Q: What surface of the Chryseobacterium peptidylprolyl isomerase does this antibody Fv cover?

Target: MKKLFLVLSLFAVSFAMAQNVTKVEIQNPAMDVATPIAKDKIELYNQSFSKFVSALKASDKNAVSGLISEKVKNLVNEKMIQTLSGGISFDRKTEVYLSGYQKLIDNQTYPAIQYKYEDDKQNPPRDLITVIFENDGKILGVKPDYSK

Starting design: VH: QVQLQQSDAELVKPGASVKISCKASGYIEDDELMHWVKQKPEQGLEWIGYIILGTGRTKYNEKFKGKATLTADKSSSTAYMQLNSLTSEDSAVYFCKMGTLHYWGQGTTLTVSS VL: DIVMTQSQKFMSTSLGNRVSVTCKASQNVGRQFAWFQQKPGQSPKTLIYSIRYRFSGVPDRFTGSGSGTDFTLTINNVQSEDLAEYFCQQGVWFPVTFGGGTKLEIK

Predicted structure:
Amino acid sequence: MKKLFLVLSLFAVSFAMAQNVTKVEIQNPAMDVATPIAKDKIELYNQSFSKFVSALKASDKNAVSGLISEKVKNLVNEKMIQTLSGGISFDRKTEVYLSGYQKLIDNQTYPAIQYKYEDDKQNPPRDLITVIFENDGKILGVKPDYSK
Amino acid sequence: QVQLQQSDAELVKPGASVKISCKASGYIEDDELMHWVKQKPEQGLEWIGYIILGTGRTKYNEKFKGKATLTADKSSSTAYMQLNSLTSEDSAVYFCKMGTLHYWGQGTTLTVSS
Amino acid sequence: DIVMTQSQKFMSTSLGNRVSVTCKASQNVGRQFAWFQQKPGQSPKTLIYSIRYRFSGVPDRFTGSGSGTDFTLTINNVQSEDLAEYFCQQGVWFPVTFGGGTKLEIK
């Protein structure tokens, strides 16, 4: 079973490289929402994501690199920035939809937040952005996910 | 909401410089991009570049490097575009536009005439 | 640079009809795609952003659709005030680029 968490970790990088990545089966369970993220940590992570989106809007490679976990920092390039920029609607405000913890292929657990767009009135939301963080707020992965 | 007010039309001679202003009223996030766009009759729209009002960071279309210089005064929420070494090819209407807020200025007509 | 192509420069229609304005990007532009309306003597106004989302105050008879490289602005129940030029724009690849425009005439 399967490469989903490896794909998710590589998919933070793969978002930058290919927006047409096909779906893969999830070996590990979805985000664990039973264990809440502390409120001050939610604020830290929201700020990290907001700064990341601002860096993408400006196509600012250095700013993006400064917000990314050292584990994946060497994969930041112009193509990753352009690919992620195409996958996020900059003109729509986001809000926290779900938060919790995500286990990745390295068997470690990381804080994760799913954002929805505020103007999305569907339940479940039509479009989501899943962001995985290091405990210090550096971004480990970003995955836009669209309903067909 | 946000309104963008641009400076008045300019009539200038070839070789001169001009500085066009774009004042924003209302609340603007620090990361908001102010874009500048050129429109010539019959030739459509060309992107010149952006400036971030909050930081002064700029990015230019390579076509306009050396021609256009973007600056901002954060305290007055005003962006500026200076155009240098004017020729008749610079005669156009110039717009400022907020990126994600999608507001456009009214336009500033520049006429370069000998 | 990404070329945004609006193959029809002029379109003519009657009040109440449905028209579709098309725009093709030379490569995938994701969701950073918008439509603008420009009436004679005026600045452009945003109609649609992020492919399908209407800007504040835009009537629901304007709809956007498409993905990737092929995009459509549909105007249902065309009104006299829709006499304008329509431009597409992409914003994922710098420099930002615009389509050449489509002028809508109403008989």

A: It covers two helical patches, around Ser54 to Ala58 and Gln82 to Gly86, and loop residues including Phe90, Asp91, Arg92, Asp127 and Tyr146. Binder residues are marked HC (heavy chain) or LC (light chain), unmarked residues are the target's, and numbering is sequential along each chain. All structures and binding outcomes here are computational estimates, not measurements.

Q: With the starting design as the current lead, what do LC Q32L and LC W93L do together?

A: The design underperforms in silico, and both edits are dropped. LC Gln32, in CDR-L1, hydrogen-bonds to the backbone of Ser85 and Ile88 and rests against Phe90. Leucine touches Ser85 and Phe90 but cannot form those bonds. In CDR-L3, LC Trp93 lies against Gln82, which leucine hardly reaches. Either loss could be responsible.

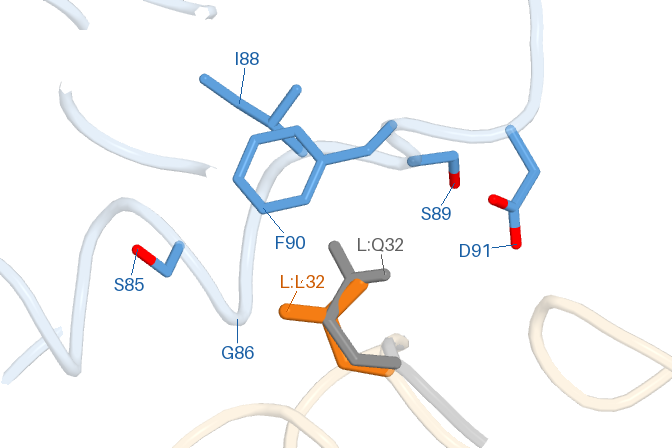
LC Q32L is shown near Ser85, Ile88 and Phe90, with the old side chain gray, the new one orange and target residues blue. Throughout, dashed lines are the polar contacts of just the one model drawn; the description keeps to bonds found in a majority of the models.

Q: What about HC L33D, in CDR-H1?

A: It underperforms the current lead by a wide margin in silico. HC Leu33 sits against Lys57, whereas the aspartate design has no reliable predicted placement. An acid beside lysine may look attractive, but lysine also has a long hydrocarbon stem, which leucine probably suits better.

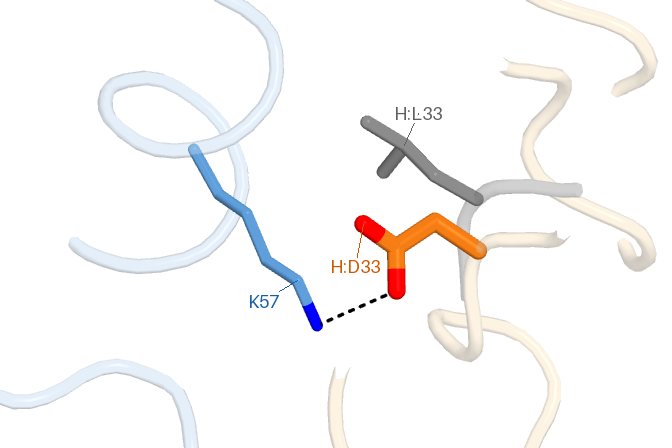
HC L33D is shown with the target's Lys57.

Q: How does LC Y53L fare in CDR-L2?

A: In silico it underperforms, so tyrosine stays. LC Tyr53 both leans on Arg92 and hydrogen-bonds to it. Leucine preserves the packing but has no hydroxyl, which suggests that the polar contact is useful.

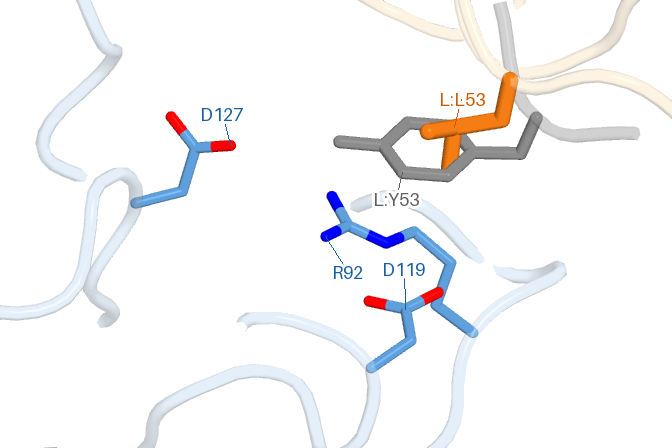
LC Y53L is shown with the target's Arg92, Asp119 and Asp127.

Q: And LC F94S, in CDR-L3?

A: This design underperforms heavily in silico and is set aside. LC Phe94 rests on the loop residue Ser59, and with serine the model finds no dependable binding arrangement. The small side chain probably cannot replace the ring's broad surface.

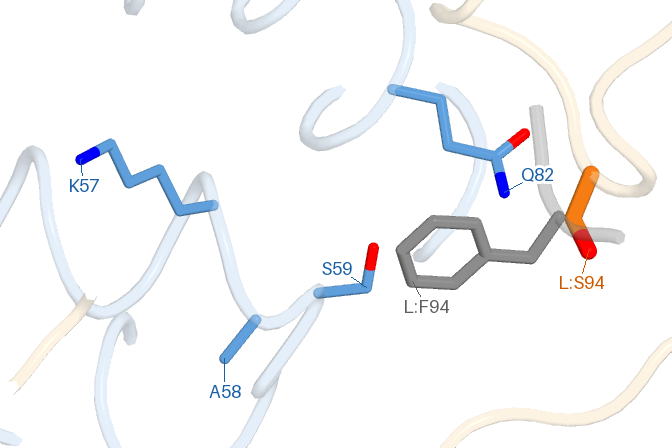
LC F94S is shown with the target's Lys57, Ala58, Ser59 and Gln82.

Q: What happens next door with LC W93N?

A: It outperforms the starting design in silico and becomes the current lead. Tryptophan only lies against Gln82, while asparagine keeps that contact and adds a hydrogen bond. LC Gln27 also gains a hydrogen bond to Gln82, and LC Phe94 gains contact with Ala58. The amide of Gln82 seems to favor polar partners, a role the earlier leucine cannot fill.

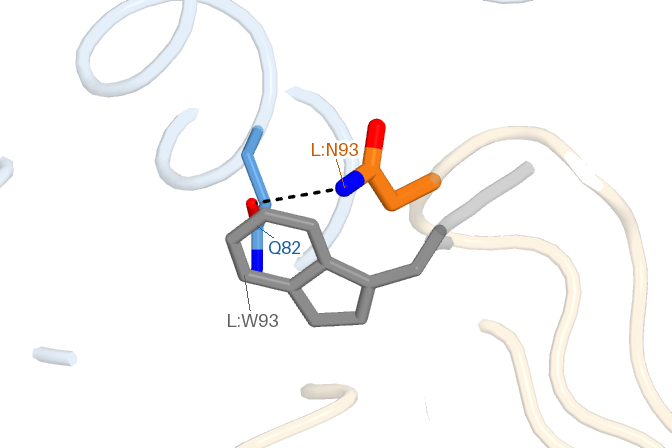
LC W93N is shown with the target's Gln82.

Q: What comes of pairing HC D31N with LC Y53K?

A: The pair greatly underperforms in silico, and neither is kept. In the current lead, HC Asp31 of CDR-H1 hydrogen-bonds to Ser54, as LC Tyr53 does to Arg92. The edited binder cannot be placed with confidence, so its contacts are unknown. Lysine might repel Arg92, but the two edits' effects cannot be separated.

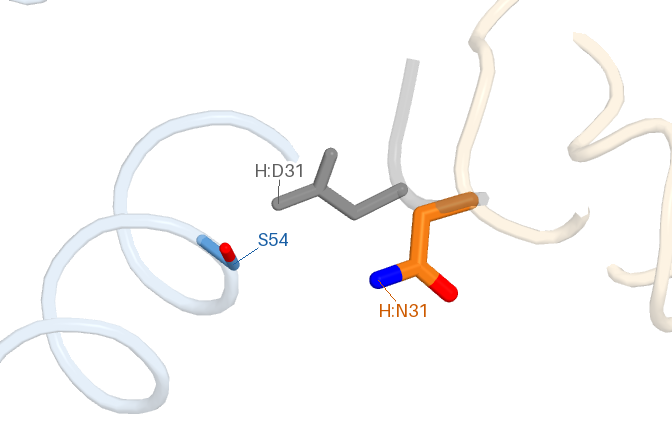
HC D31N is shown near Ser54, with the variant laid onto the earlier design's pose.

Q: How about LC R31W, in CDR-L1?

A: This edit outperforms the current lead in silico and is carried forward. LC Arg31 forms a salt bridge with Asp127 and touches Tyr146, but sits near the positive charge of Arg92. Tryptophan retains the backbone-to-backbone hydrogen bond with Gly86, spreads across Gly87, Ile88, Ser89, Asp127 and Tyr146, and hydrogen-bonds to Tyr146. Wider packing and relief from repulsion plausibly outweigh the lost salt bridge.

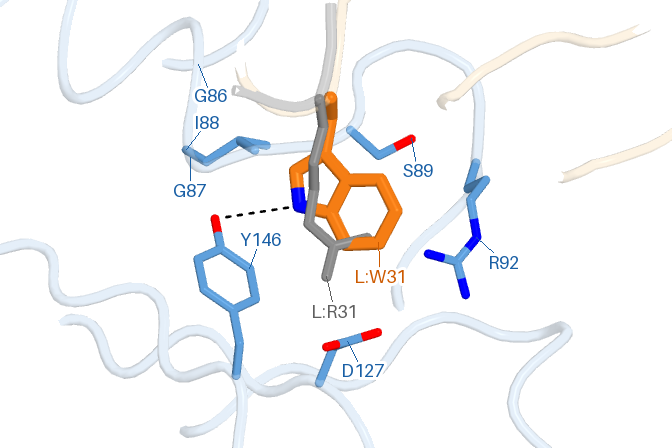
LC R31W is shown with the target's Gly86 to Ser89, Arg92, Asp127 and Tyr146.

Q: What does the neighbouring edit LC G30H do?

A: It underperforms sharply in silico, so glycine remains. LC Gly30 only grazes Gly86, and histidine makes fuller contact. Elsewhere, HC Leu101 meets Asp91 and LC Tyr53 meets Asp119. However, the design loses the current lead's salt bridge from HC Asp31 to Lys57, the contact of HC Thr100 with Phe90, and the hydrogen bond from LC Gln27 to Gln82. The added bulk may shift the whole binder.

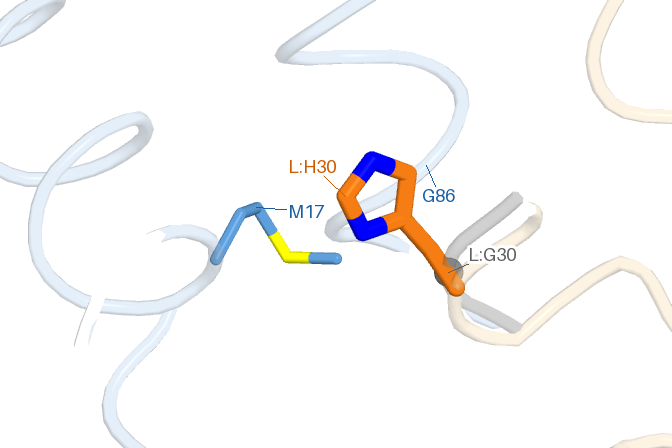
LC G30H is shown with the target's Met17 and Gly86.

Q: And HC D31M together with HC R57P?

A: That combination underperforms in silico and is discarded. Methionine still touches Ser54 but gives up the aspartate's hydrogen bond to it and the salt bridge to Lys57. In CDR-H2, HC Arg57 packs and pairs its charge with Asp60, while proline makes no consistent contact. LC Gln32 gains a hydrogen bond to the Phe90 backbone, apparently too little to compensate.

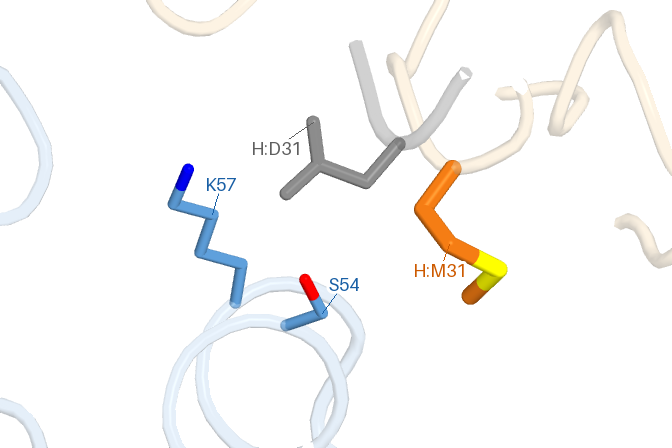
HC D31M is shown with the target's Ser54 and Lys57.

Q: What about HC R57I with LC F94Y?

A: In silico the design outperforms the current lead and replaces it. Isoleucine, like proline, loses the Asp60 salt bridge and finds no steady partner. LC Tyr94 keeps the ring against Ala58 and Ser59 and adds a hydrogen bond to the backbone of the target's Lys57. That bond is a plausible source of the gain, though neither edit is tested alone.

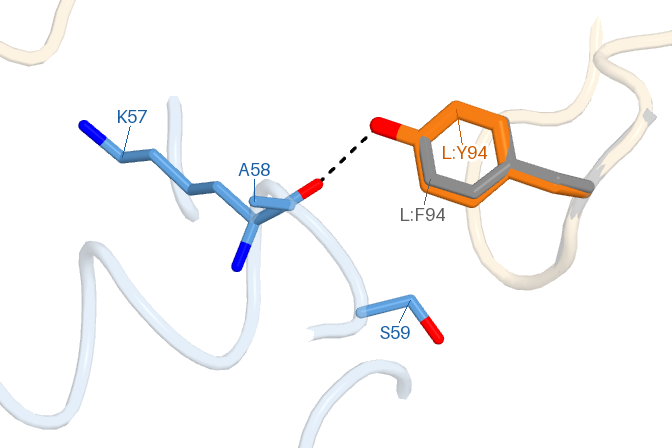
LC F94Y is shown with the target's Lys57, Ala58 and Ser59.

Q: How does HC L33E compare?

A: It underperforms by a large margin in silico, and leucine stays. Glutamate scarcely reaches Lys57, where leucine packs. HC Asp31 also loses its hold on Ser54, and HC Tyr50 its hydrogen bond to the Ala58 backbone. With both acids faring poorly, this position appears to favor nonpolar packing over a negative charge.

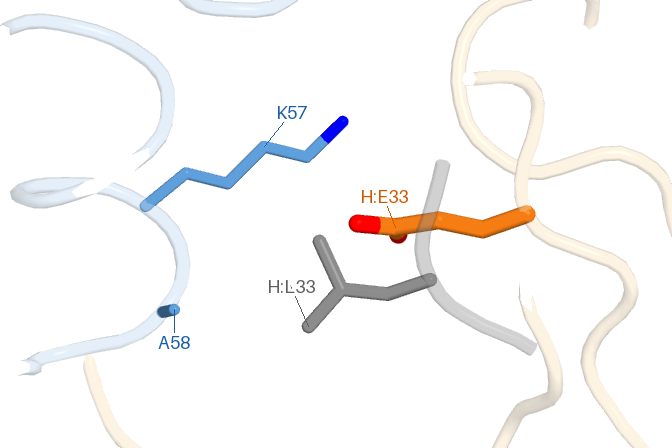
HC L33E is shown with the target's Lys57 and Ala58.

Q: What is the result of LC Y94N?

A: The design strongly underperforms in silico, leaving tyrosine in place. Asparagine merely brushes Ser59, losing both the Ala58 contact and the bond to the Lys57 backbone. Together with the serine result, this suggests that a small polar group cannot stand in for the ring.

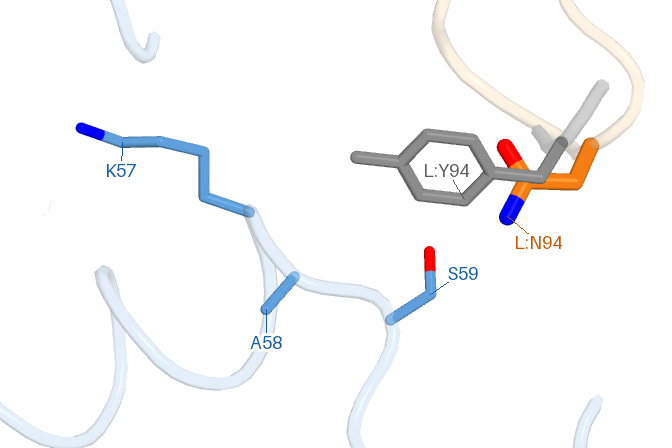
LC Y94N is shown with the target's Lys57, Ala58 and Ser59.

Q: And LC Y53D?

A: In silico it underperforms severely and is not kept. Aspartate trades tyrosine's packing and hydrogen bond with Arg92 for a salt bridge, but also comes close to the negative Asp119. Repulsion and lost packing probably cost more than the new pairing returns.

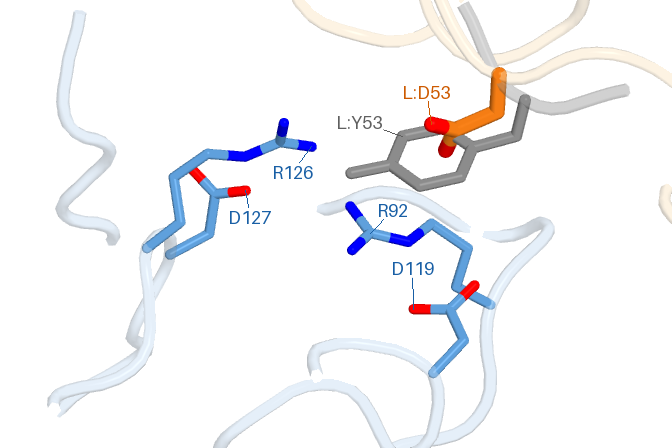
LC Y53D is shown with the target's Arg92, Asp119, Arg126 and Asp127.

Q: What do LC S50I and LC R52W do in CDR-L2?

A: Together they greatly underperform the current lead in silico, and both are dropped. LC Ser50 hydrogen-bonds to Ser89, and LC Arg52 forms a salt bridge with Asp127 despite lying near Arg126. The edited design yields no trustworthy complex. Bulky nonpolar groups may remove those bonds or crowd the loops, but neither edit can be singled out.

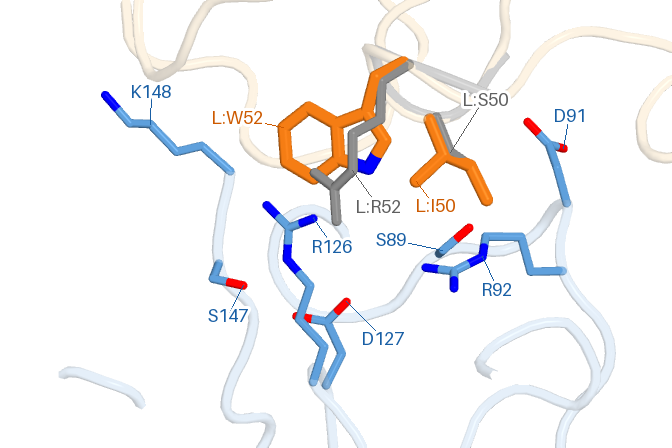
LC S50I and LC R52W are shown near Ser89, Arg126 and Asp127, with the variant laid onto the earlier design's pose.

Q: Which design is best overall?

A: The one carrying HC R57I, LC R31W, LC W93N and LC F94Y. It far outperforms the starting design in silico, and its interface is predicted with confidence. In that model LC Trp31 still lies against Tyr146, though without the hydrogen bond.

Final design: VH: QVQLQQSDAELVKPGASVKISCKASGYIEDDELMHWVKQKPEQGLEWIGYIILGTGITKYNEKFKGKATLTADKSSSTAYMQLNSLTSEDSAVYFCKMGTLHYWGQGTTLTVSS VL: DIVMTQSQKFMSTSLGNRVSVTCKASQNVGWQFAWFQQKPGQSPKTLIYSIRYRFSGVPDRFTGSGSGTDFTLTINNVQSEDLAEYFCQQGVNYPVTFGGGTKLEIK

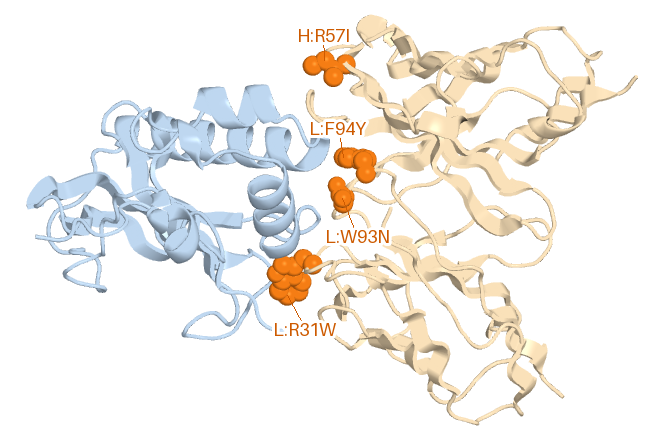
The whole final complex is shown with the target pale blue, the binder pale orange and side chains that differ from the start as orange spheres.

Q: What does this target want from a binder?

A: The predictions favor aromatic rings at three positions: LC Trp31 over Gly87 to Ser89, LC Tyr53 against Arg92, and LC Tyr94 along Lys57 to Ser59. They also favor a small amide, LC Asn93, beside Gln82, and nonpolar HC Leu33 against Lys57. Hydrogen bonds from HC Asp31, HC Tyr50, LC Gln32 and LC Ser50 support the modelled interface, as do HC Thr100 and HC His102 around Asp91, although none is tested alone. The Asp60 salt bridge appears dispensable, at least alongside LC Tyr94.

The predictions disfavor acids at HC position 33 or LC position 53, even with a positive target residue nearby, as well as small polar side chains at LC position 94 and histidine's bulk in place of LC Gly30.